# Tuning an antibody against an archaeal TusA family sulfurtransferase

The target, a sulfurtransferase TusA family protein from Archaea (possibly one domain of it): MRSDDFLDVKGKTCPMPVLLTKKKIKTLEPGKILEIIGDFPPAKKNIQNFLNINGHEVLDIQEEEGVYHIYTKKEG

The starting binder, an antibody Fv: VH: EVQLVQSGAEVKKPGASVKVSCKASGYTFKYSNIHWVRQAPGQGLEWIGGIDPFLDDTKYRQKFQGRVTMTADTSTSTVYMELSSLRSEDTAVYYCARLPIPYGDGTPLGAFDVWGQGTLVTVSS VL: DVQVTQSPSSLSASVGDRVTITCRSSQSLLKYNLNDLLSWYLHKPGKAPQLLIYEASNRASGVPDRFSGSGSGTDFTLTISSLQPEDFATYYCMQILKGRYTFGQGTKVEIK

Computed backbone of the complex, before any changes:
């Protein structure tokens, strides 16, 4: 899947992946797709929950060799 | 340890505004959102809106859009909710509540884990 | 928008009774939602609401084992296995979905 921007949170643990996601997605225009790249499994859950709470639709999640890629569309 | 302490009761006339404060302690203020919920007499709980003090970003229930403003002061760890153009149906107890960010196992997700004591706002002629 | 309906609106019970309260949402989870963001609260007059259950089934810290939550999708249940004197209160569910925070209308549990 193609994205309009990306955020790399590999090597980060809670709460930083969610906090950095909050900050990054604020910079996007509504309807743009953000790719979030991480490698800490508990943060994957927390990122998904943050996105769902705020209405940012998760379009796809791809995972390979312990690295996940979350594709989300900014609400609006 | 985690506490939300609200300002005292208010009596207002229709058409006025009210500003209620919620002072947070016992956690990192920027890491959790603060939401406002009210209960009018004989009614249930009603969500008003919330503020993310990390982003200084707000979300309001559509019913209150244009009448409510939420702000945060990180220097005092305090959130404010201002409701304008008051009507008698705005008479209620107003609560602030914390929506926490997970720190690890056992942290509530998607729930208000700590509440302020409530602030009675009475709107009467 | 999301509607959340609790049942019953009120009930009368005795100490020791098993009490069941239901919460029904008009919408279910999207494809990539991990958990139902449904929580349960206890509320007594003159006191702040108290979180009992988060993510449909997890007890909050310090909440007695007699409280349990279950369900998924659109149908959720709070169960009090053996009602105690301090449990007479009004109970609310709340759902977060698509950035909306919606409380049920409440269930008042009264002493018989």
């Amino acid at each position: 899947m193609r994205s309009d921007d990306f955020l790399d949170v590999k090597g980060k643990t809670c709460p930083m992946p969610v906090l950095l996601t909050k900050k990054k997605i604020k910079t996007l225009e509504p309807g743009k797709i953000l790719e979030i790249i991480g490698d800490f499994p508990p943060a994957k859950k927390n990122i998904q929950n943050f996105l769902n709470i705020n209405g940012h639709e998760v379009l796809d999640i791809q995972e390979e060799e312990g690295v996940y890629h979350i594709y989300t569309k900014k609400e609006g | 340890e985690v506490q939300l302490v609200q300002s005292g009761a208010e009596v207002k006339k229709p058409g006025a505004s009210v500003k209620v404060s919620c002072k947070a302690s016992g956690y990192t203020f920027k890491y959790s959102n603060i939401h406002w919920v009210r209960q009018a007499p004989g009614q249930g709980l009603e969500w008003i809106g919330g503020i993310d003090p990390f982003l200084d970003d707000t979300k309001y229930r559509q019913k209150f859009q244009g009448r409510v403003t939420m702000t945060a002061d990180t220097s005092t760890s305090t959130v404010y909710m201002e409701l304008s153009s008051l009507r008698s149906e705005d008479t209620a107890v107003y609560y602030c509540a914390r929506l926490p960010i997970p720190y690890g196992d056992g942290t509530p997700l998607g729930a208000f884990d700590v509440w302020g004591q409530g602030t009675l706002v009475t709107v009467s002629s | 928008d999301v509607q959340v309906t609790q049942s019953p609106s009120s009930l009368s019970a005795s100490v020791g009774d098993r009490v069941t309260i239901t919460c029904r949402s008009s919408q279910s989870l999207l494809k990539y939602n991990l958990n139902d963001l449904l929580s349960w609260y206890l509320h007594k007059p003159g006191k702040a609401p108290q979180l009992l259950i988060y993510e449909a089934s997890n007890r909050a810290s310090g909440v007695p084992d007699r409280f349990s939550g279950s369900g998924s999708g659109t149908d959720f249940t709070l169960t009090i296995s053996s009602l105690q004197p301090e449990d007479f209160a009004t109970y609310y569910c709340m759902q977060i979905l698509k950035g909306r925070y919606t409380f049920g209308q409440g269930t008042k549990v009264e002493i018989k």

Numbering runs sequentially along each chain rather than by an antibody scheme. None of these binders has been made or tested, so every structure and binding effect is a prediction.

The site spans two helical stretches of the target and a neighboring strand. The heavy chain covers the first stretch, where nonpolar P15 and L19 lie beside positively charged K22, K23 and K26. Both chains meet the second, which offers K45, N46, Q48, N49, N52 and I53. The light chain also reaches the target's strand, V58 to I61.

## 1. Light-chain positions 96 and 98

Problem: Are light-chain I to M at position 96 and K to V at position 98 tolerated without loss of affinity?

Solution: No, predicted affinity drops, and the starting design stays. Light-chain M96 still rests against target I53, and light-chain V98 touches target G55, which the lysine only grazed. Nearby, however, light-chain N33 loses its hydrogen bond and packing with target N52, so the cost may be indirect.

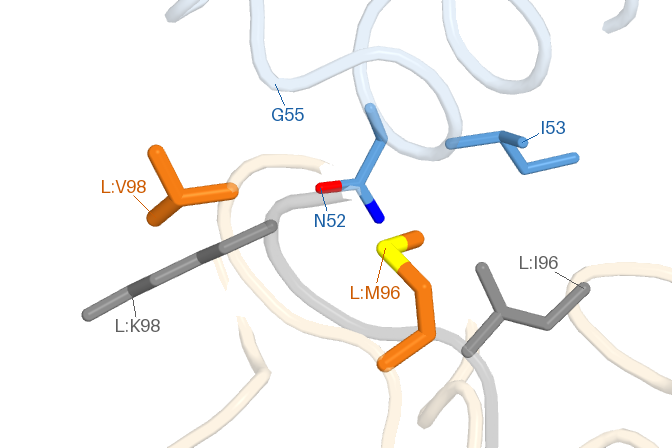
Light-chain I to M at position 96 and K to V at position 98, with old side chains gray, new ones orange, and target N52, I53 and G55 blue. Each close-up shows one of several predicted models, with close polar atoms joined by dashes; the discussion ignores those that don't recur across predictions.

## 2. Heavy-chain position 31 and light-chain position 99

Problem: What would you expect from heavy-chain Y to I at position 31 with light-chain G to E at position 99?

Solution: Expect weaker binding, so neither is kept. The ring of heavy-chain Y31 covers target P15 and L19, whereas the smaller isoleucine hardly reaches the surface. Light-chain E99 keeps the backbone hydrogen bond to target I53 and adds contact with N54, apparently too little to compensate.

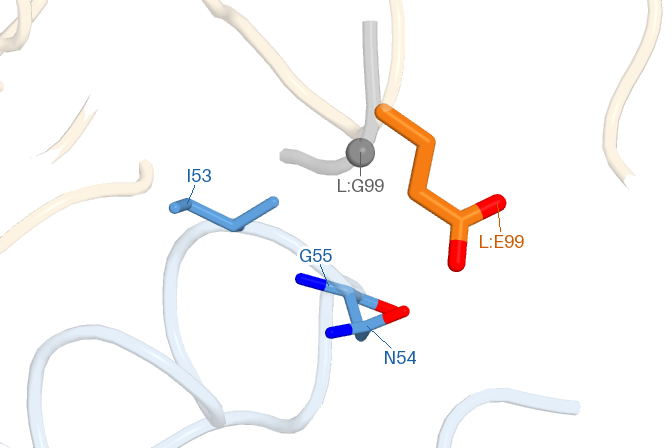
Light-chain G to E at position 99, beside target I53, N54 and G55.

## 3. Light-chain position 99

Problem: How does light-chain G to H at position 99 alter the interaction?

Solution: The predicted interaction is about the same, and glycine stays. Histidine preserves the backbone bond to target I53 and adds hydrogen bonds to target E75 and the N54 backbone. These may only repay the cost of taking polar groups out of water.

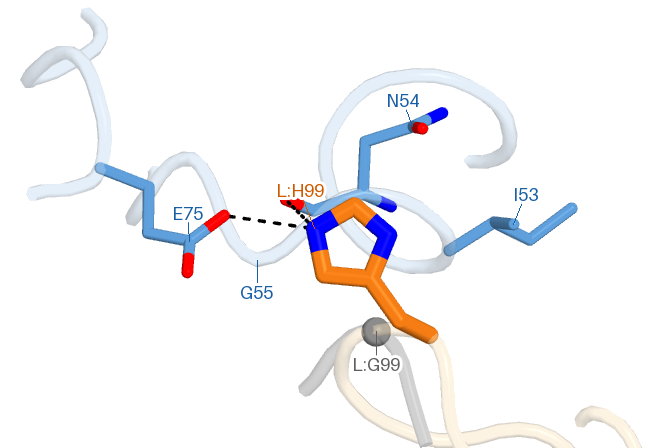
Light-chain G to H at position 99, with target I53, N54, G55 and E75.

## 4. Heavy-chain position 52 and light-chain position 34

Problem: Which way does binding move with heavy-chain D to L at position 52 and light-chain L to F at position 34?

Solution: Sharply downward in the prediction, and the mutant is dropped. Heavy-chain D52 forms a salt bridge with target K22; leucine touches that lysine but cannot balance its charge, although heavy-chain D57 steps in. Light-chain F34 trades target K45 for N52, while light-chain Y32 loses its hold on target D60. Either substitution could be responsible.

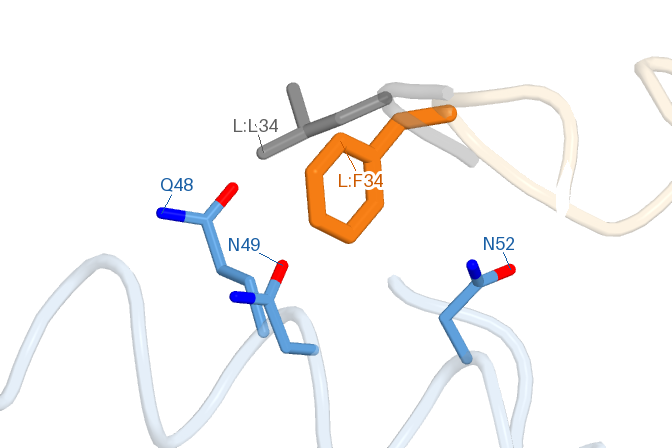
Light-chain L to F at position 34 near target Q48, N49 and N52, with the old binder overlaid on the new pose.

## 5. Heavy-chain position 101 and light-chain position 99

Problem: Does affinity survive heavy-chain I to R at position 101 with light-chain G to W at position 99?

Solution: No, predicted affinity falls steeply, and both are discarded. The arginine still touches target L19 but brings a positive charge close to target K22, a likely source of repulsion. Heavy-chain L55 also lets go of target K26. The tryptophan keeps the backbone bond to target I53, though its bulk may carry a separate cost.

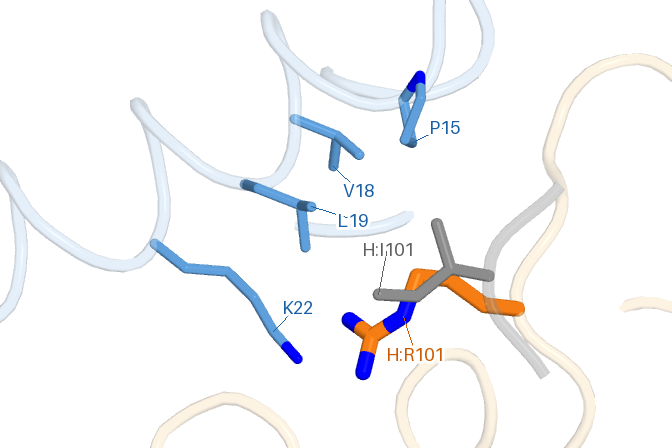
Heavy-chain I to R at position 101, among target P15, V18, L19 and K22.

## 6. Heavy-chain position 101 and light-chain position 99

Problem: What should we expect from heavy-chain I to Q at position 101 with light-chain G to E at position 99?

Solution: Expect weaker binding, which leaves the starting design in place. Glutamine gives up the nonpolar contact with target L19 and only brushes K22. The glutamate touches target N54, but this time the backbone bond to I53 disappears. Light-chain hydrogen bonds to target D60 and N52 go too, so the damage seems widely spread.

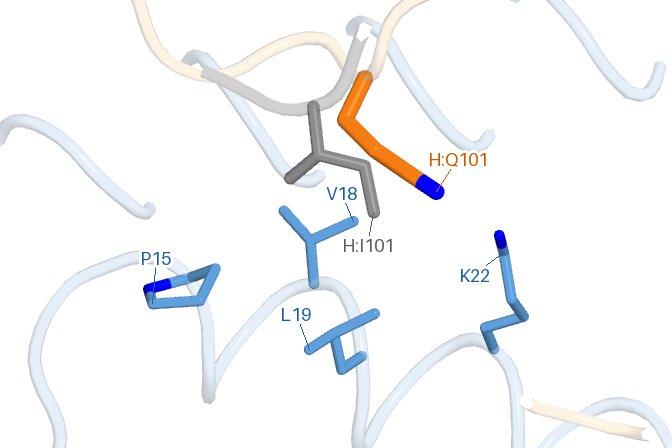
Heavy-chain I to Q at position 101, with target P15, V18, L19 and K22.

## 7. Heavy-chain positions 53 and 109

Problem: How do heavy-chain P to L at position 53 and L to Y at position 109 alter the interaction?

Solution: They leave the modelled interaction roughly unaltered and are not kept. Heavy-chain position 53 has no lasting target contact either way. The larger tyrosine extends from target N49 to F50 and I53, but light-chain N33 loses its hydrogen bond to target N52. Gains and losses may cancel.

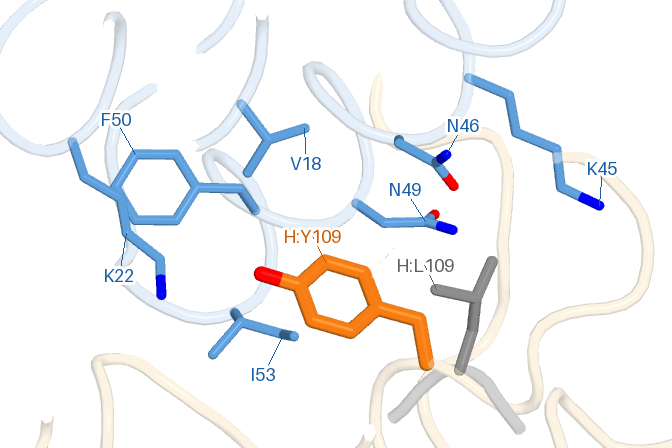
Heavy-chain L to Y at position 109, with target residues including N49, F50 and I53.

## 8. Light-chain position 33

Problem: Which direction does binding move with light-chain N to S at position 33?

Solution: Predicted binding stays about flat, and asparagine remains. Serine retains the hydrogen bond to target N52 without packing against it, which suggests that this packing contributes little.

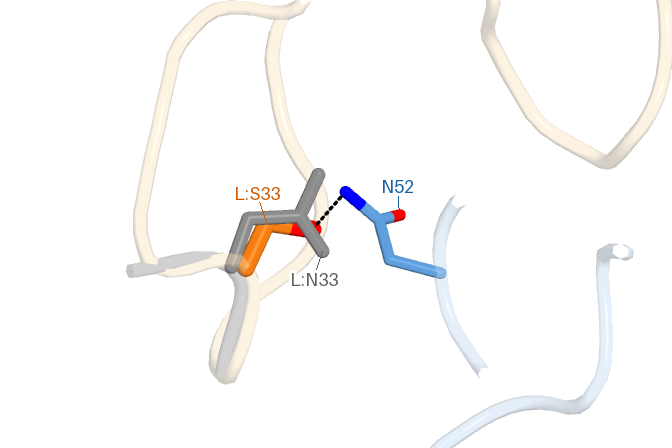
Light-chain N to S at position 33, beside target N52.

## 9. Heavy-chain positions 99 and 101

Problem: Are heavy-chain L to F at position 99 and I to E at position 101 tolerated?

Solution: Yes, and predicted affinity even improves, making this mutant the best design so far. Glutamate exchanges packing on target L19 for a salt bridge with K22, while heavy-chain Y103 settles against target V18 and L19. Phenylalanine reaches target I53, which leucine did not. Set beside the arginine and glutamine mutants, this suggests that negative charge suits heavy-chain position 101, although none of them changes it alone.

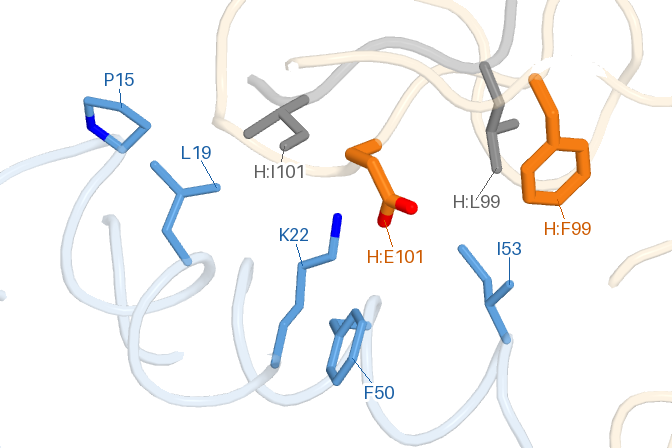
Heavy-chain L to F at position 99 and I to E at position 101, with target P15, L19, K22, F50 and I53.

## 10. Heavy-chain position 57 and light-chain position 34

Problem: What would you expect from heavy-chain D to W at position 57 with light-chain L to H at position 34?

Solution: Expect weaker binding, so mutant 9 stands. Heavy-chain D57 now forms a salt bridge with target K26, and tryptophan replaces it with uncharged packing. Histidine gains a hydrogen bond to target Q48 but leaves N52. The lost charge pair is a plausible cause.

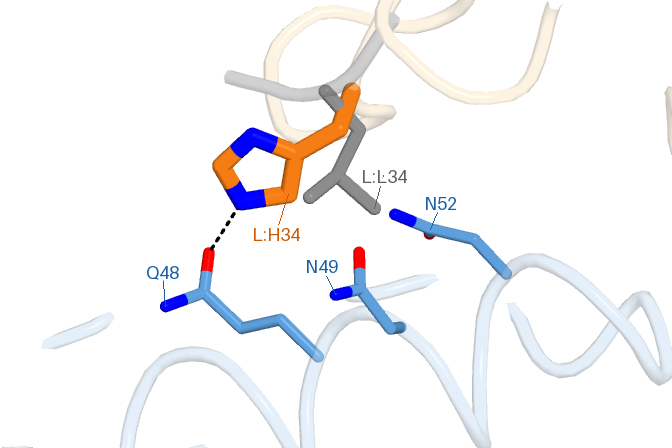
Light-chain L to H at position 34, near target Q48, N49 and N52.

## 11. Heavy-chain position 54 and light-chain position 34

Problem: How does the interaction respond to heavy-chain F to L at position 54 and light-chain L to Y at position 34?

Solution: Its computed strength hardly changes, and neither is adopted. The leucine touches target K22 in place of L19 and K23. The tyrosine keeps contact with target Q48 and N52 and adds a hydrogen bond to N49, perhaps offsetting the thinner cover over L19.

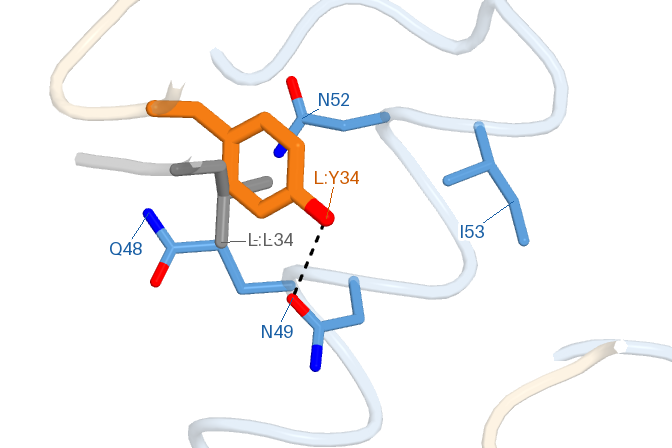
Light-chain L to Y at position 34, with target Q48, N49, N52 and I53.

## 12. Light-chain position 37

Problem: Which way does binding move with light-chain L to G at position 37?

Solution: Upward in the prediction, and this becomes the best design so far. Leucine lies against target N52 and I53, whereas glycine scarcely meets I53. The binder shifts, bringing heavy-chain E101 onto target L19 and moving heavy-chain P102 from target N49 and F50 to V18 and N46. The local contacts do not explain the gain; removing the side chain may let the whole antibody sit better.

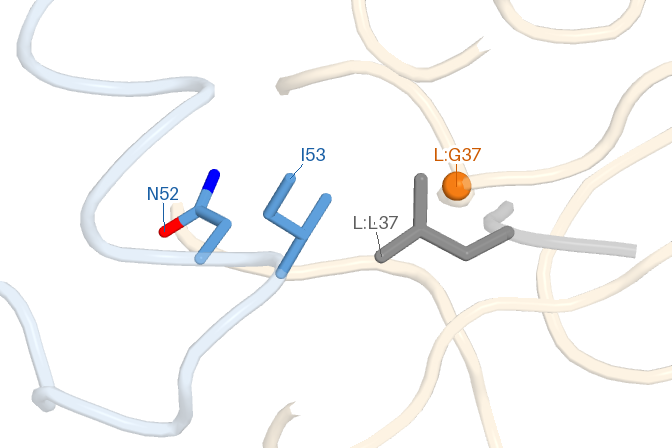
Light-chain L to G at position 37, beside target N52 and I53.

## 13. Heavy-chain position 33 and light-chain position 31

Problem: Can the binder take heavy-chain N to W at position 33 and light-chain K to H at position 31 without losing affinity?

Solution: No, predicted affinity declines, and mutant 12 stays. Heavy-chain N33 hydrogen-bonds to target K22, which the bulky tryptophan only skims. Histidine adds contact with target N52 where lysine had no stable partner, but that seems not to make up for the lost bond.

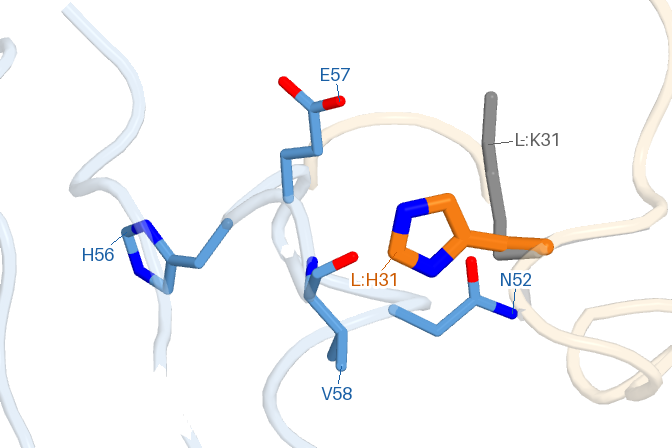
Light-chain K to H at position 31, with target N52, H56, E57 and V58.

## 14. Heavy-chain position 99 and light-chain position 36

Problem: What should we expect from heavy-chain F to L at position 99 with light-chain D to T at position 36?

Solution: Expect stronger binding; this mutant is now the best design so far. Restoring leucine gives up most of that position's contact with target I53. Where aspartate had no lasting contact, threonine hydrogen-bonds to target N49 and N52 and nestles against N49 and I53. Its hydroxyl and methyl groups suit this mixed surface, though the pairing leaves each substitution's share uncertain.

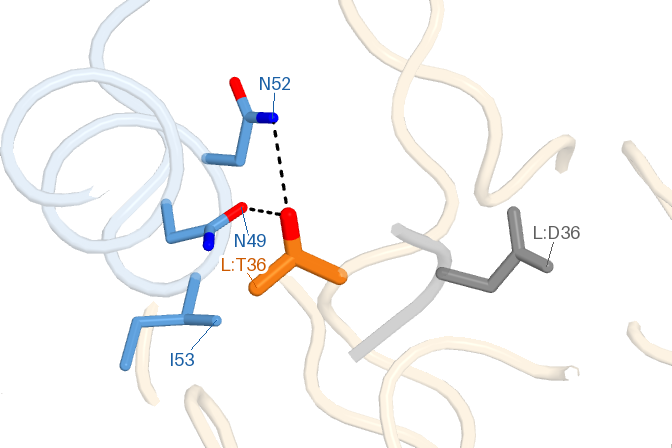
Light-chain D to T at position 36, with target N49, N52 and I53.

## 15. Light-chain positions 31 and 36

Problem: How do light-chain K to R at position 31 and T to L at position 36 alter the interaction?

Solution: The predicted interaction is diminished, and both are dropped. Light-chain K31 now touches target N52 and makes a backbone hydrogen bond to it; with arginine, both vanish. Leucine lies against target Q48 and N49, but its side chain cannot replace threonine's hydrogen bonds. Losing polar partners for this helix probably matters.

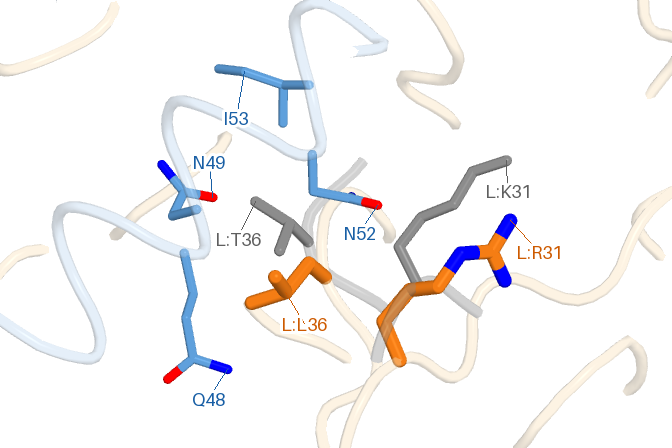
Light-chain K to R at position 31 and T to L at position 36, near target Q48, N49, N52 and I53.

## 16. Light-chain position 36

Problem: Which direction does binding move with light-chain T to N at position 36?

Solution: Predicted binding stays roughly level, and threonine is retained. Asparagine keeps the hydrogen bond to target N52 and contact with N49, but lacks the N49 bond and the I53 packing. A small, neutral, polar residue that reaches target N52 may be enough.

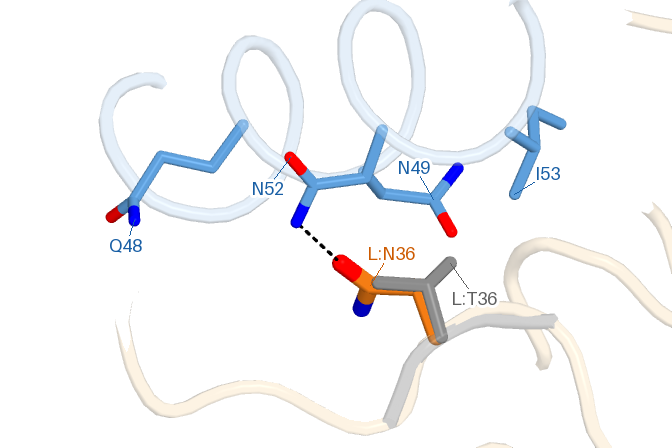
Light-chain T to N at position 36, with target Q48, N49, N52 and I53.

## 17. Light-chain positions 31 and 32

Problem: Are light-chain K to Q at position 31 and Y to Q at position 32 tolerated?

Solution: No, modelled affinity falls, and mutant 14 stands. Light-chain Q31 reproduces lysine's contacts with target N52, which points suspicion at its neighbor. Light-chain Y32 lies along target V58, D60 and I61, hydrogen-bonding to D60 and the I61 backbone. Glutamine bonds to target N52 instead and keeps only V58 on the strand.

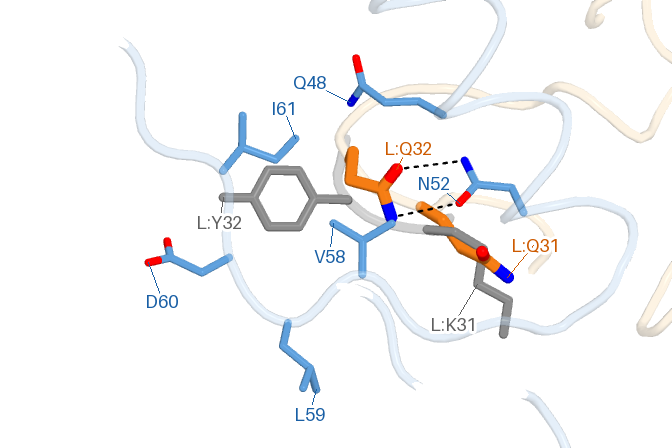
Light-chain K to Q at position 31 and Y to Q at position 32, with target Q48, N52 and V58 to I61.

## 18. Heavy-chain position 31 and light-chain position 32

Problem: What would you expect from heavy-chain Y to L at position 31 with light-chain Y to F at position 32?

Solution: Expect weaker binding, so neither is kept. Leucine holds target L19 but loses P15. Phenylalanine still covers the strand, yet without a hydroxyl it makes no hydrogen bonds to target D60 or I61. Either loss could explain the decline.

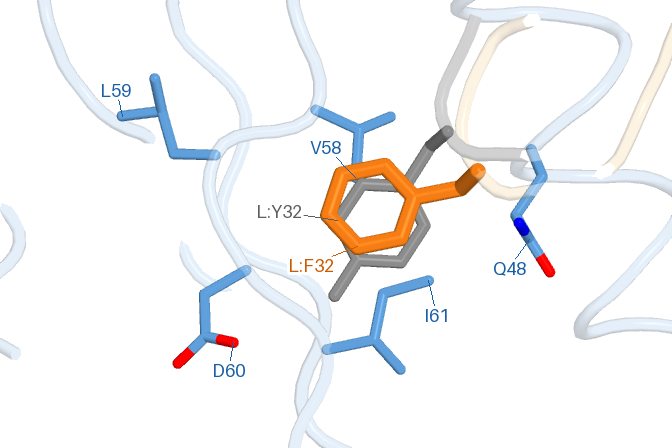
Light-chain Y to F at position 32, beside target Q48 and V58 to I61.

## What this target wants

The best design overall is mutant 14: VH: EVQLVQSGAEVKKPGASVKVSCKASGYTFKYSNIHWVRQAPGQGLEWIGGIDPFLDDTKYRQKFQGRVTMTADTSTSTVYMELSSLRSEDTAVYYCARLPEPYGDGTPLGAFDVWGQGTLVTVSS VL: DVQVTQSPSSLSASVGDRVTITCRSSQSLLKYNLNTGLSWYLHKPGKAPQLLIYEASNRASGVPDRFSGSGSGTDFTLTISSLQPEDFATYYCMQILKGRYTFGQGTKVEIK

It is predicted to bind far better than the start. It carries heavy-chain I to E at position 101, light-chain D to T at position 36 and light-chain L to G at position 37.

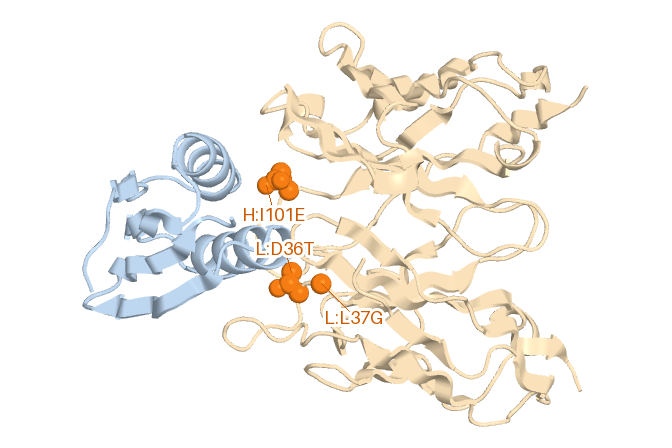
The final complex, with the target pale blue, the binder pale orange and side chains that differ from the start as orange spheres.

Around target K22 and K26, the predictions favor acidic partners, namely heavy-chain D52 and D57. Heavy-chain E101 fits that pattern, although its salt bridge is not among the final design's main contacts. The adjoining nonpolar patch, target P15, V18 and L19, appears to want rings, supplied by heavy-chain Y31, F54, P102 and Y103.

At target N49 and N52, the predictions favor a small, neutral hydrogen-bonding residue at light-chain position 36, with glycine rather than leucine at position 37. Target I53 is held by nonpolar light-chain I96 and the backbone of light-chain G99, where larger residues show no benefit. The target's strand appears to prefer tyrosine at light-chain position 32, for both its ring and its hydroxyl.

The predictions argue against positive charge beside target K22, hydrophobic replacements for salt bridges or hydrogen bonds, and giving up heavy-chain Y31 or light-chain Y32. These warnings come from paired substitutions, so each remains an inference.